# Mutations in a minibinder against a ribonuclease A-domain protein

The target is a ribonuclease A-domain-containing protein from Poeciliinae.

Target sequence: VILLIAVMCSCAVGDEDLHNGHPCQPTNKPQAFKKFEKNHILPENFDTNSKSEWESHIQSLDRCGKPTQTFFEHSNRDLVVKICNGNGWNQQDNLCTSKITLPVYVVKVCRVKTTPRKTEQNVTVACDKVGNRCLPVHYEPKPQTNKQPKVTCSPAAPDYWSDKQFNISIWI

Starting binder sequence: MDLEEFEELARDDPNADYYIEVYELLEEYERRGGRAPEDEEYDEDYYLDRLEQYRERVRRRRRQ

A model of the two together, with the target as the first chain:
Amino acid sequence: VILLIAVMCSCAVGDEDLHNGHPCQPTNKPQAFKKFEKNHILPENFDTNSKSEWESHIQSLDRCGKPTQTFFEHSNRDLVVKICNGNGWNQQDNLCTSKITLPVYVVKVCRVKTTPRKTEQNVTVACDKVGNRCLPVHYEPKPQTNKQPKVTCSPAAPDYWSDKQFNISIWI
Amino acid sequence: MDLEEFEELARDDPNADYYIEVYELLEEYERRGGRAPEDEEYDEDYYLDRLEQYRERVRRRRRQ
Repeated sequence: VILLIAVMCSCAVGDEDLHNGHPCQPTNKPQAFKKFEKNHILPENFDTNSKSEWESHIQSLDRCGKPTQTFFEHSNRDLVVKICNGNGWNQQDNLCTSKITLPVYVVKVCRVKTTPRKTEQNVTVACDKVGNRCLPVHYEPKPQTNKQPKVTCSPAAPDYWSDKQFNISIWI
Repeated sequence: MDLEEFEELARDDPNADYYIEVYELLEEYERRGGRAPEDEEYDEDYYLDRLEQYRERVRRRRRQ
């Protein structure tokens, strides 16, 4: 256990590498949203009632080491992005839980037969600034309970270093 | 670092409970020989990176 953690923590750490402490902070992973889309947003015109389309799609992702995967219909892509842009409640660090429920399909991957379960639920994503946009970069399956006060996820959230420079200028 | 040491490092931090759960999931992954629990949606690489970033943030905060 300790050995696993120690082996995996050898990456260089700088102040810019500590980005996930608040929503919408810059990331050094420029493909993070494309990876999120590939793994969690169904293609346009995907037939959610077709067992063969599900099986083909799951196989194309090559994620057989991960037993369960959650997907959004393509038509809900913009709603998922909006979780990071005003329609989510901030949880731990950069996690944002949708203010509304969204339909999701939960699929057991790489089984002989795949039967998606459709549910409506609040969903949680991690939100980072990729380029100039705050975008989902991780689907968080663990249930979240937001303690008070509730804070909306948005691109205007302050980063860690800026809090020390401007607190005296805040008005109401 | 074992769980007890991690819990002490994260003591009084409002995010600690979440990261304790992440730590426990990664321990389970190791016990299963690198295979995720069958009914869990599990992203080991992301959780490893996320846990390490948390540890560094907490260490930096306590250093000051």

All structures and effects described here are predicted, and none rests on a measurement.

(1) D49->N is expected to reduce affinity relative to the starting design, which remains the template. In helix 3 of the binder, D49 forms a salt bridge with target K29. Asparagine has a similar shape but no charge, and the candidate cannot be placed reliably on the target, which suggests that the charge pair matters.

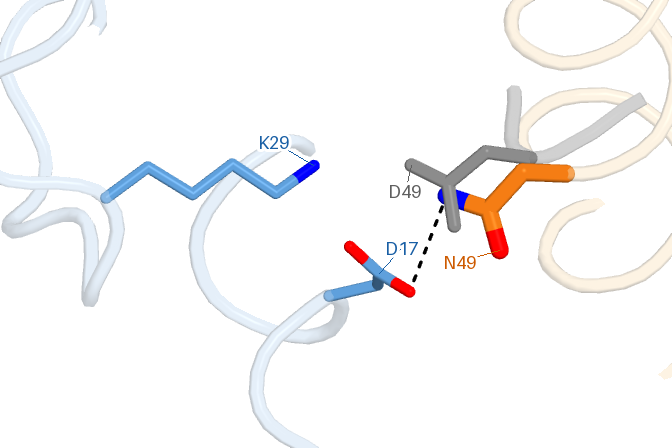
D49->N, with the old side chain in gray, the new one in orange and target D17 and K29 in blue. Dashes in these pictures mark polar contacts in a single prediction; the discussion ignores those that don't recur across predictions.

(2) L48->G/E52->Y/Q53->I scores far below the template. Of these helix 3 residues, only Q53 has a steady partner, packing against and hydrogen bonding to target N20. Isoleucine cannot make that side-chain bond, and glycine may loosen the helix. The new binding mode is uncertain, and the effects cannot be separated.

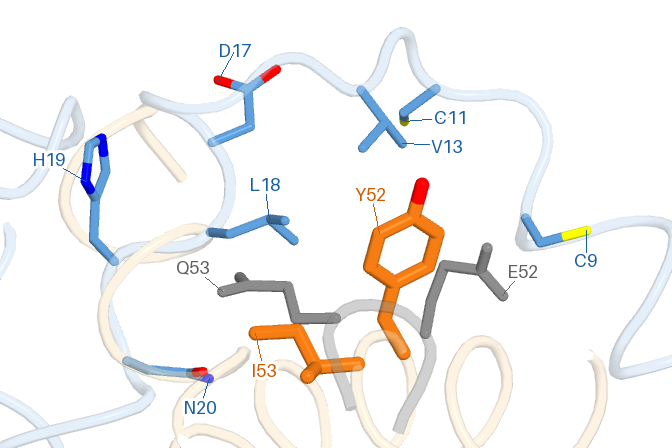
Q53->I and E52->Y laid onto the template's pose, with target D17, L18, H19 and N20.

(3) M1->V/E38->L/E56->R ranks lower than the template. The binder's M1 only grazes target I5, loop residue E38 lightly touches target P67, T68, K108 and R111, and E56 rests against target L18. Losing an acid near two basic residues may contribute, but there is no dependable model of the new complex.

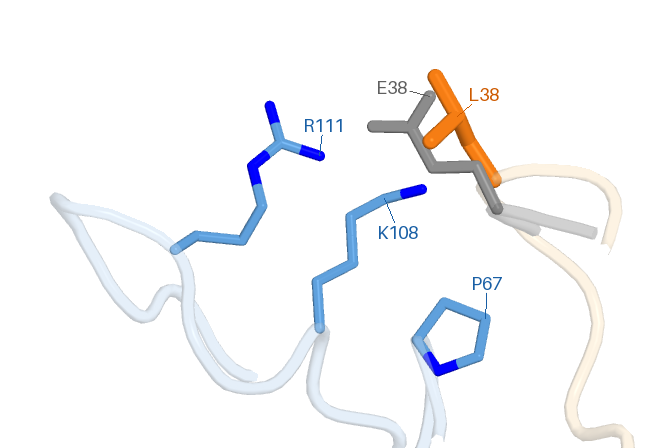
E38->L with target P67, K108 and R111.

(4) L48->R is predicted to bind far better and becomes the template. Neither side chain at this helix 3 position holds a contact with the target. The binder shifts, and its N15 now packs against target D93 and hydrogen bonds to that residue's backbone. Y18 stops packing against target E140, D43 loses its salt bridge to target K66, and R50 leaves target L95. These contacts do not explain so large a gain.

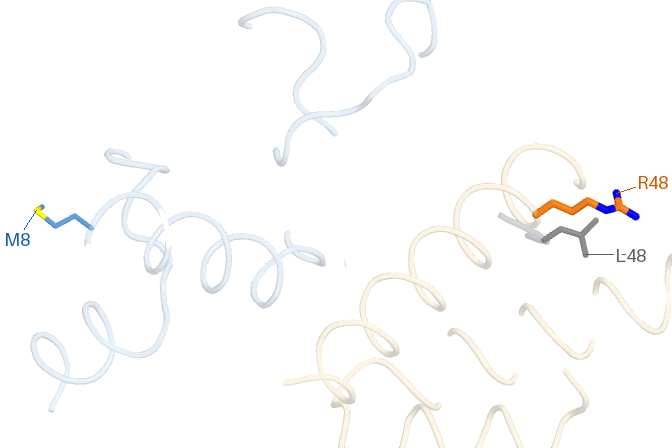
L48->R with target M8.

(5) Q53->E is expected to reduce affinity sharply. Q53 has no steady partner in this template, and the candidate has no well-defined placement, so a lost contact is not the evident cause. A new negative charge near target D17 may be unfavorable.

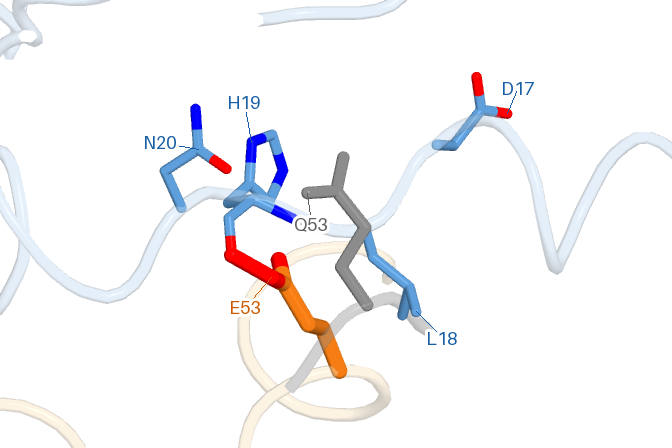
Q53->E with target D17, L18, H19 and N20.

(6) With R57->F, the candidate scores far below the template. From helix 3, R57 lies against target N20, hydrogen bonds to its backbone and forms a salt bridge with target D93. Phenylalanine can supply neither polar interaction, which plausibly explains why the binder no longer docks convincingly.

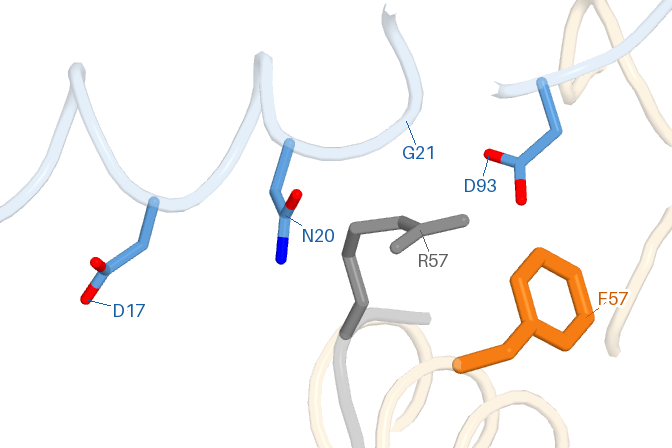
R57->F laid onto the template's pose, with target D17, N20, G21 and D93.

(7) E38->P/E40->V/E41->K is predicted to bind far worse. In the template's loop, E38 makes a backbone hydrogen bond to target T68 and a salt bridge with target R111, while E40 is only loosely engaged. E41 nestles among target T68, Q69, T70, Y139 and P141, hydrogen bonding to both the backbone and side chain of T70. Proline restricts the backbone, and lysine cannot accept hydrogen bonds as glutamate does. Either could account for the poorly defined complex.

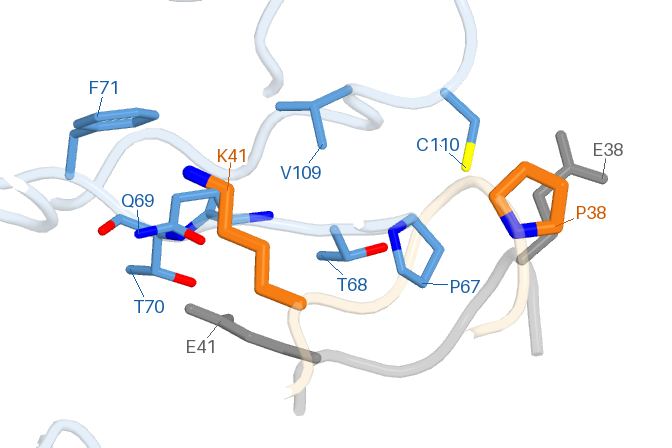
E41->K and E38->P laid onto the template's pose, with target P67, T68, Q69 and T70.

(8) Y19->H/D43->Q/Q64->F ranks much lower. Y19, in helix 2, packs against and hydrogen bonds to target D93, whereas D43 only brushes target K35 and H138 and Q64 has no steady partner. The shorter histidine may fail to reach D93, although the new geometry is too uncertain to confirm this.

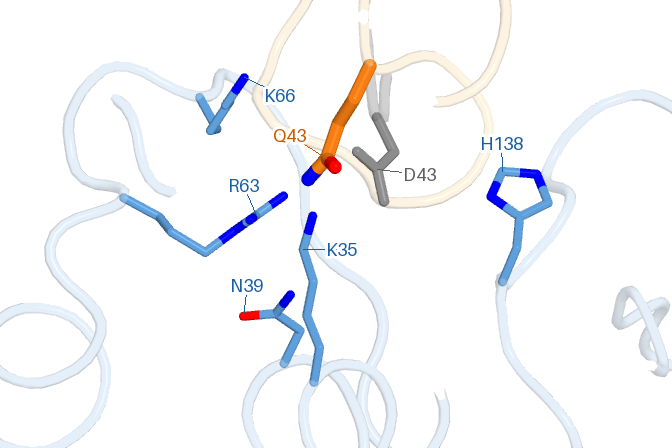
D43->Q laid onto the template's pose, with target K35, K66 and H138.

(9) For E40->K, a large reduction in affinity is expected. E40 makes only glancing contact with target P67 and T68, too little to explain the result, and the candidate's position is unresolved. The target presents several basic residues around this binder loop, so the reversed charge may be repelled.

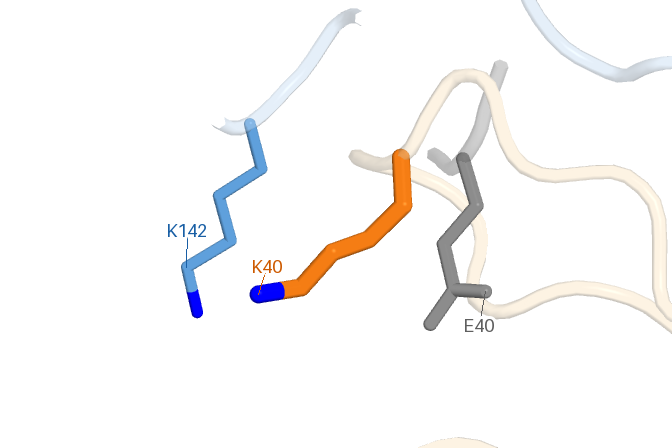
E40->K with target K142.

(10) E44->D/D45->N/R57->Q scores far below the template and yields no reliable complex. E44 and D45 only skim target K66 and K35, respectively, while R57 engages target N20 and D93. Glutamine is polar but shorter and uncharged. Together with candidate 6, this suggests a preference for arginine, though the other mutations may contribute.

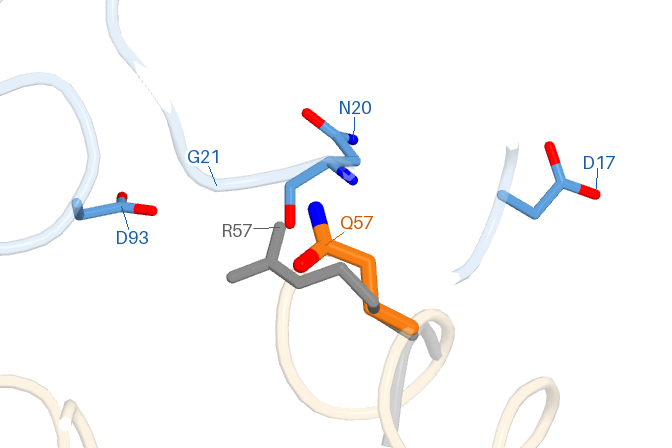
R57->Q laid onto the template's pose, with target D17, N20, G21 and D93.

(11) E21->S/E40->S/Y42->F is expected to enhance affinity, and all three mutations are carried forward. Where E40 was loosely engaged, S40 forms a backbone-to-backbone hydrogen bond with T68 in a target strand. S21 gives up the packing and salt bridge that E21 made with target K142, and F42 remains marginal near target K66. A small, neutral residue at position 40 may let the loop settle against the strand, but its effect is not isolated.

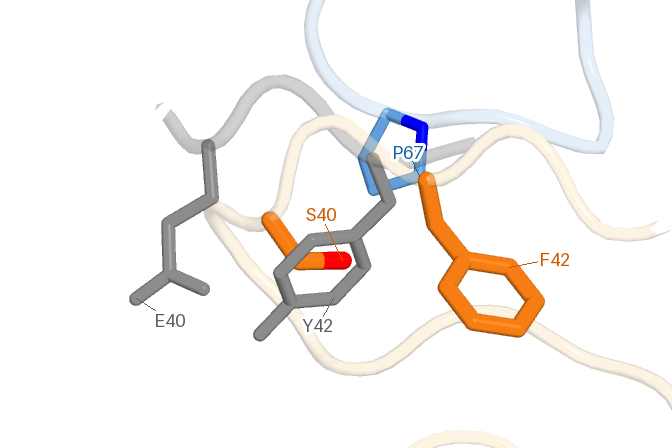
E40->S and Y42->F with target P67.

(12) N15->M/Y18->F/E41->W ranks far lower than the new template. Each mutation removes a hydrogen-bonding group: N15 bonds to the backbone of target D93, Y18 to target E140, and E41 to target T70. Tryptophan may also be too bulky for the site that E41 occupies. No trustworthy arrangement emerges, and the loss cannot be assigned to one mutation.

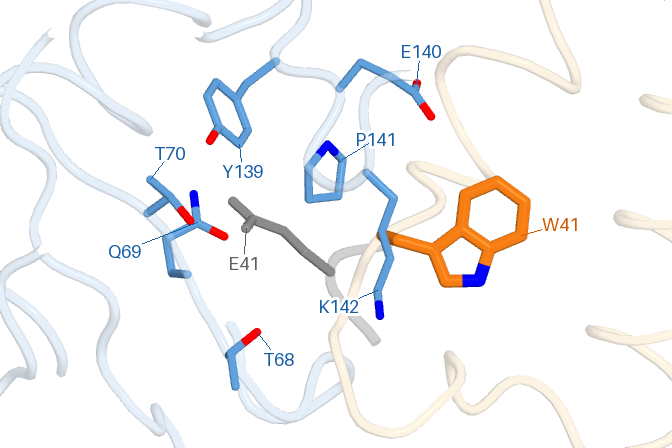
E41->W with target T68, Q69, T70, Y139 and P141.

(13) Y23->F/E24->R/R50->L scores above the template and replaces it. Positions 23 and 24, in helix 2, have no steady target contact before or after. R50 forms salt bridges with target D93 and D128 and lies against N94, whereas L50 packs against target H19. The binder shifts, so that Q53 meets target L18 and hydrogen bonds to the H19 backbone, Y18 gains packing with target D93, and R57 loses its salt bridge to D93. A closer fit along target L18 and H19 may outweigh the lost charge pairs.

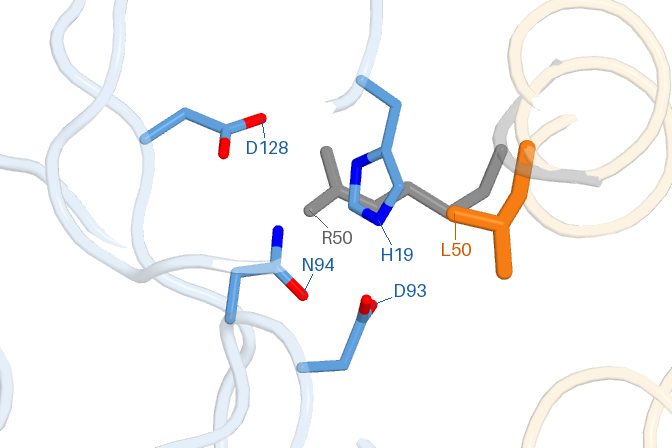
R50->L with target H19, D93, N94 and D128.

(14) E38->V/S40->E/R59->L is predicted to bind worse. With glutamate back at position 40, the backbone bond to target T68 disappears, consistent with candidate 11. Position 38 trades a faint contact with target R111 for one with P67, and position 59 stays unengaged. Elsewhere, N15 and Y18 lose their hold on target D93 and pick up target Q92 and K142, respectively, so the cost may extend beyond the loop.

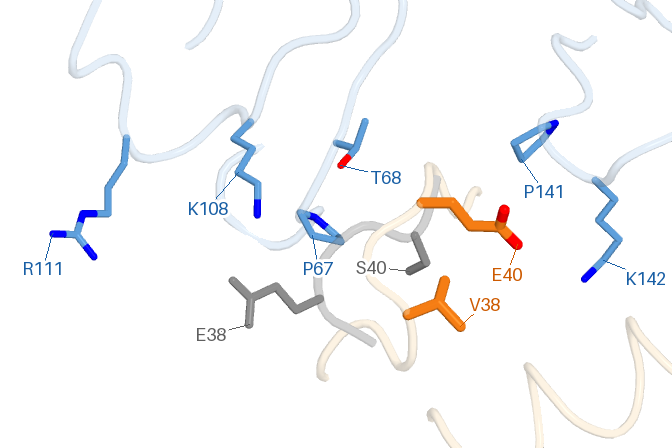
S40->E and E38->V with target P67, T68, K108 and R111.

(15) N15->D/S40->E/Y54->H is expected to reduce affinity greatly. D15 rests against target Q92 and lacks the bond that N15 makes to the D93 backbone, probably because aspartate has no side-chain donor and is repelled by the nearby acid. E40 again lacks the bond to target T68, and position 54 has no steady partner in either form. Y18 and Y19 stop packing against target D93, and E56 leaves target L18. New contacts from Y18, S21 and V22 to target K142 apparently do not compensate.

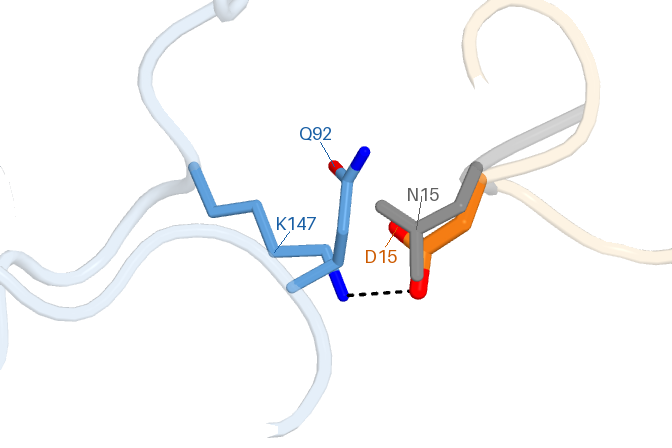
N15->D with target Q92 and K147, the old binder laid onto the new pose.

(16) The candidate carrying S40->A/E41->S/E56->H ranks far lower. S41 touches target T68 and bonds to its backbone, but lacks glutamate's bonds to T70 and its packing with Q69, Y139 and P141. A40 loses the backbone bond to target T68, so small size alone does not secure it. H56 leaves target L18, D39 loses its salt bridge to target K108, and both the L50 packing and the Q53 bond to target H19 vanish. A36 gains a backbone bond to target G65 and N15 meets target Q92, but serine seems too short to replace E41 as an anchor.

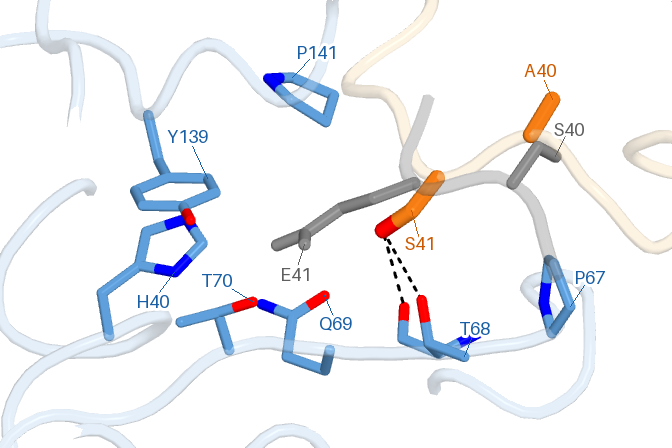
E41->S and S40->A with target P67, T68, T70, Y139 and P141.

(17) P37->L/Y46->Q/R60->K is predicted to bind much worse. P37 only grazes target P67, but Y46 hydrogen bonds to target N94 and lies against H138, and R60 pairs with target D15 while touching L18. Glutamine lacks the aromatic ring, lysine has less reach than arginine, and removing proline may loosen the loop. With the complex ill defined, any of these could be responsible.

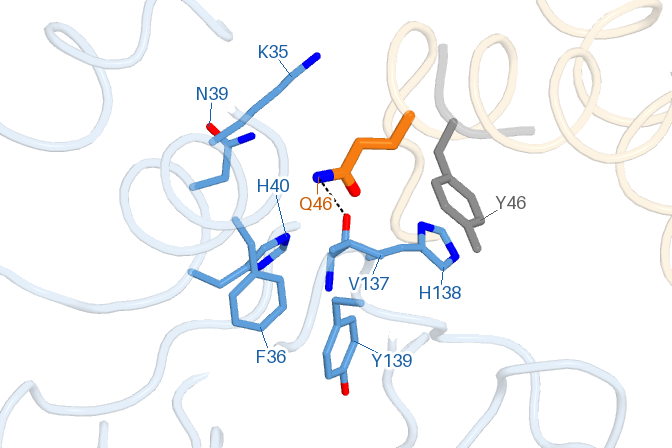
Y46->Q with target K35, N39, H40 and H138.

(18) F42->V/Q53->R/Y54->R scores below the template. R53 and the previously unengaged position 54 form salt bridges with target D128 and D93, respectively, while V42 stays marginal near target K66. In exchange, the contacts of Q53, L50 and E56 with target L18 and H19 are lost, as is the hydrogen bond from Y18 to target E140. As in candidate 13, the fit along L18 and H19 appears to be worth more than charge pairs with these aspartates.

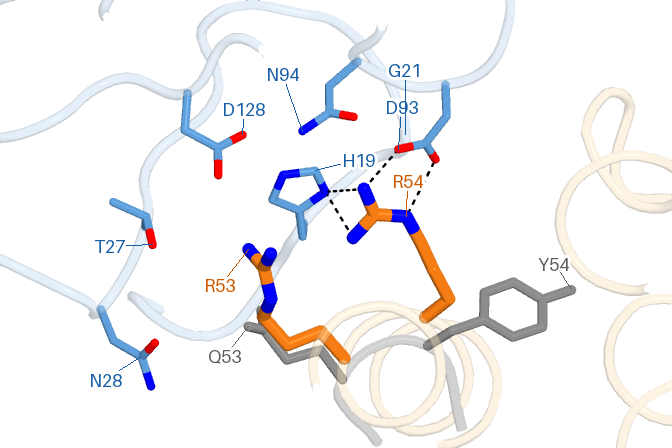
Q53->R and Y54->R with target H19, D93, N94 and D128.

The best design is candidate 13, which is predicted to bind far better than the starting design and has a confidently modelled interface. It carries E21->S/Y23->F/E24->R/E40->S/Y42->F/L48->R/R50->L.

Final binder sequence: MDLEEFEELARDDPNADYYISVFRLLEEYERRGGRAPEDSEFDEDYYRDLLEQYRERVRRRRRQ

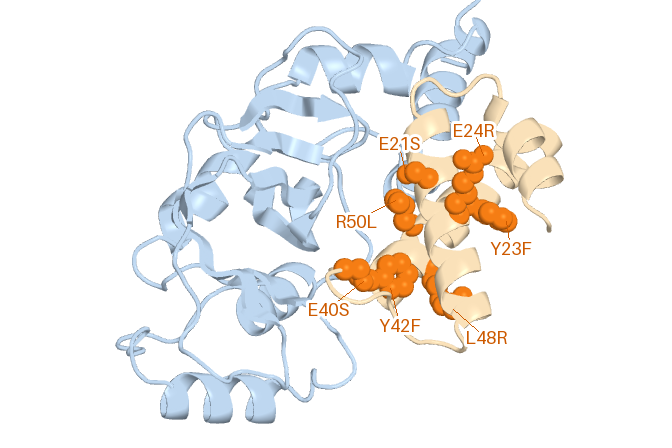
The final complex, with the target in pale blue, the binder in pale orange and side chains that differ from the start as orange spheres.

The predictions favor a binder that engages three regions of this target. Along the target strand from T68 to T70, they favor a loop with glutamate at position 41 to reach T70, serine at 40 with its backbone bonded to T68, and an acid at 39 facing K108. Around target D93, N94, H138 and E140, they favor asparagine at binder position 15 and tyrosines at 18, 19, 46 and 47, which combine packing with hydrogen bonding. Along target D15 to N20, they favor a helix presenting leucine at 50, neutral glutamine at 53, glutamate at 56 and arginines at 57 and 60, with aspartate at 49 pairing with target K29. Arginine at 48 is strongly favored over leucine, although it has no steady target contact.

The clearest changes to avoid, each tested alone, are neutralizing the binder's D49 and placing lysine at 40, glutamate at 53 or phenylalanine at 57. With less certainty, because the mutations come in groups, the predictions also disfavor replacing binder E41 or N15, and trading contact with target L18 and H19 for salt bridges to target D93 and D128.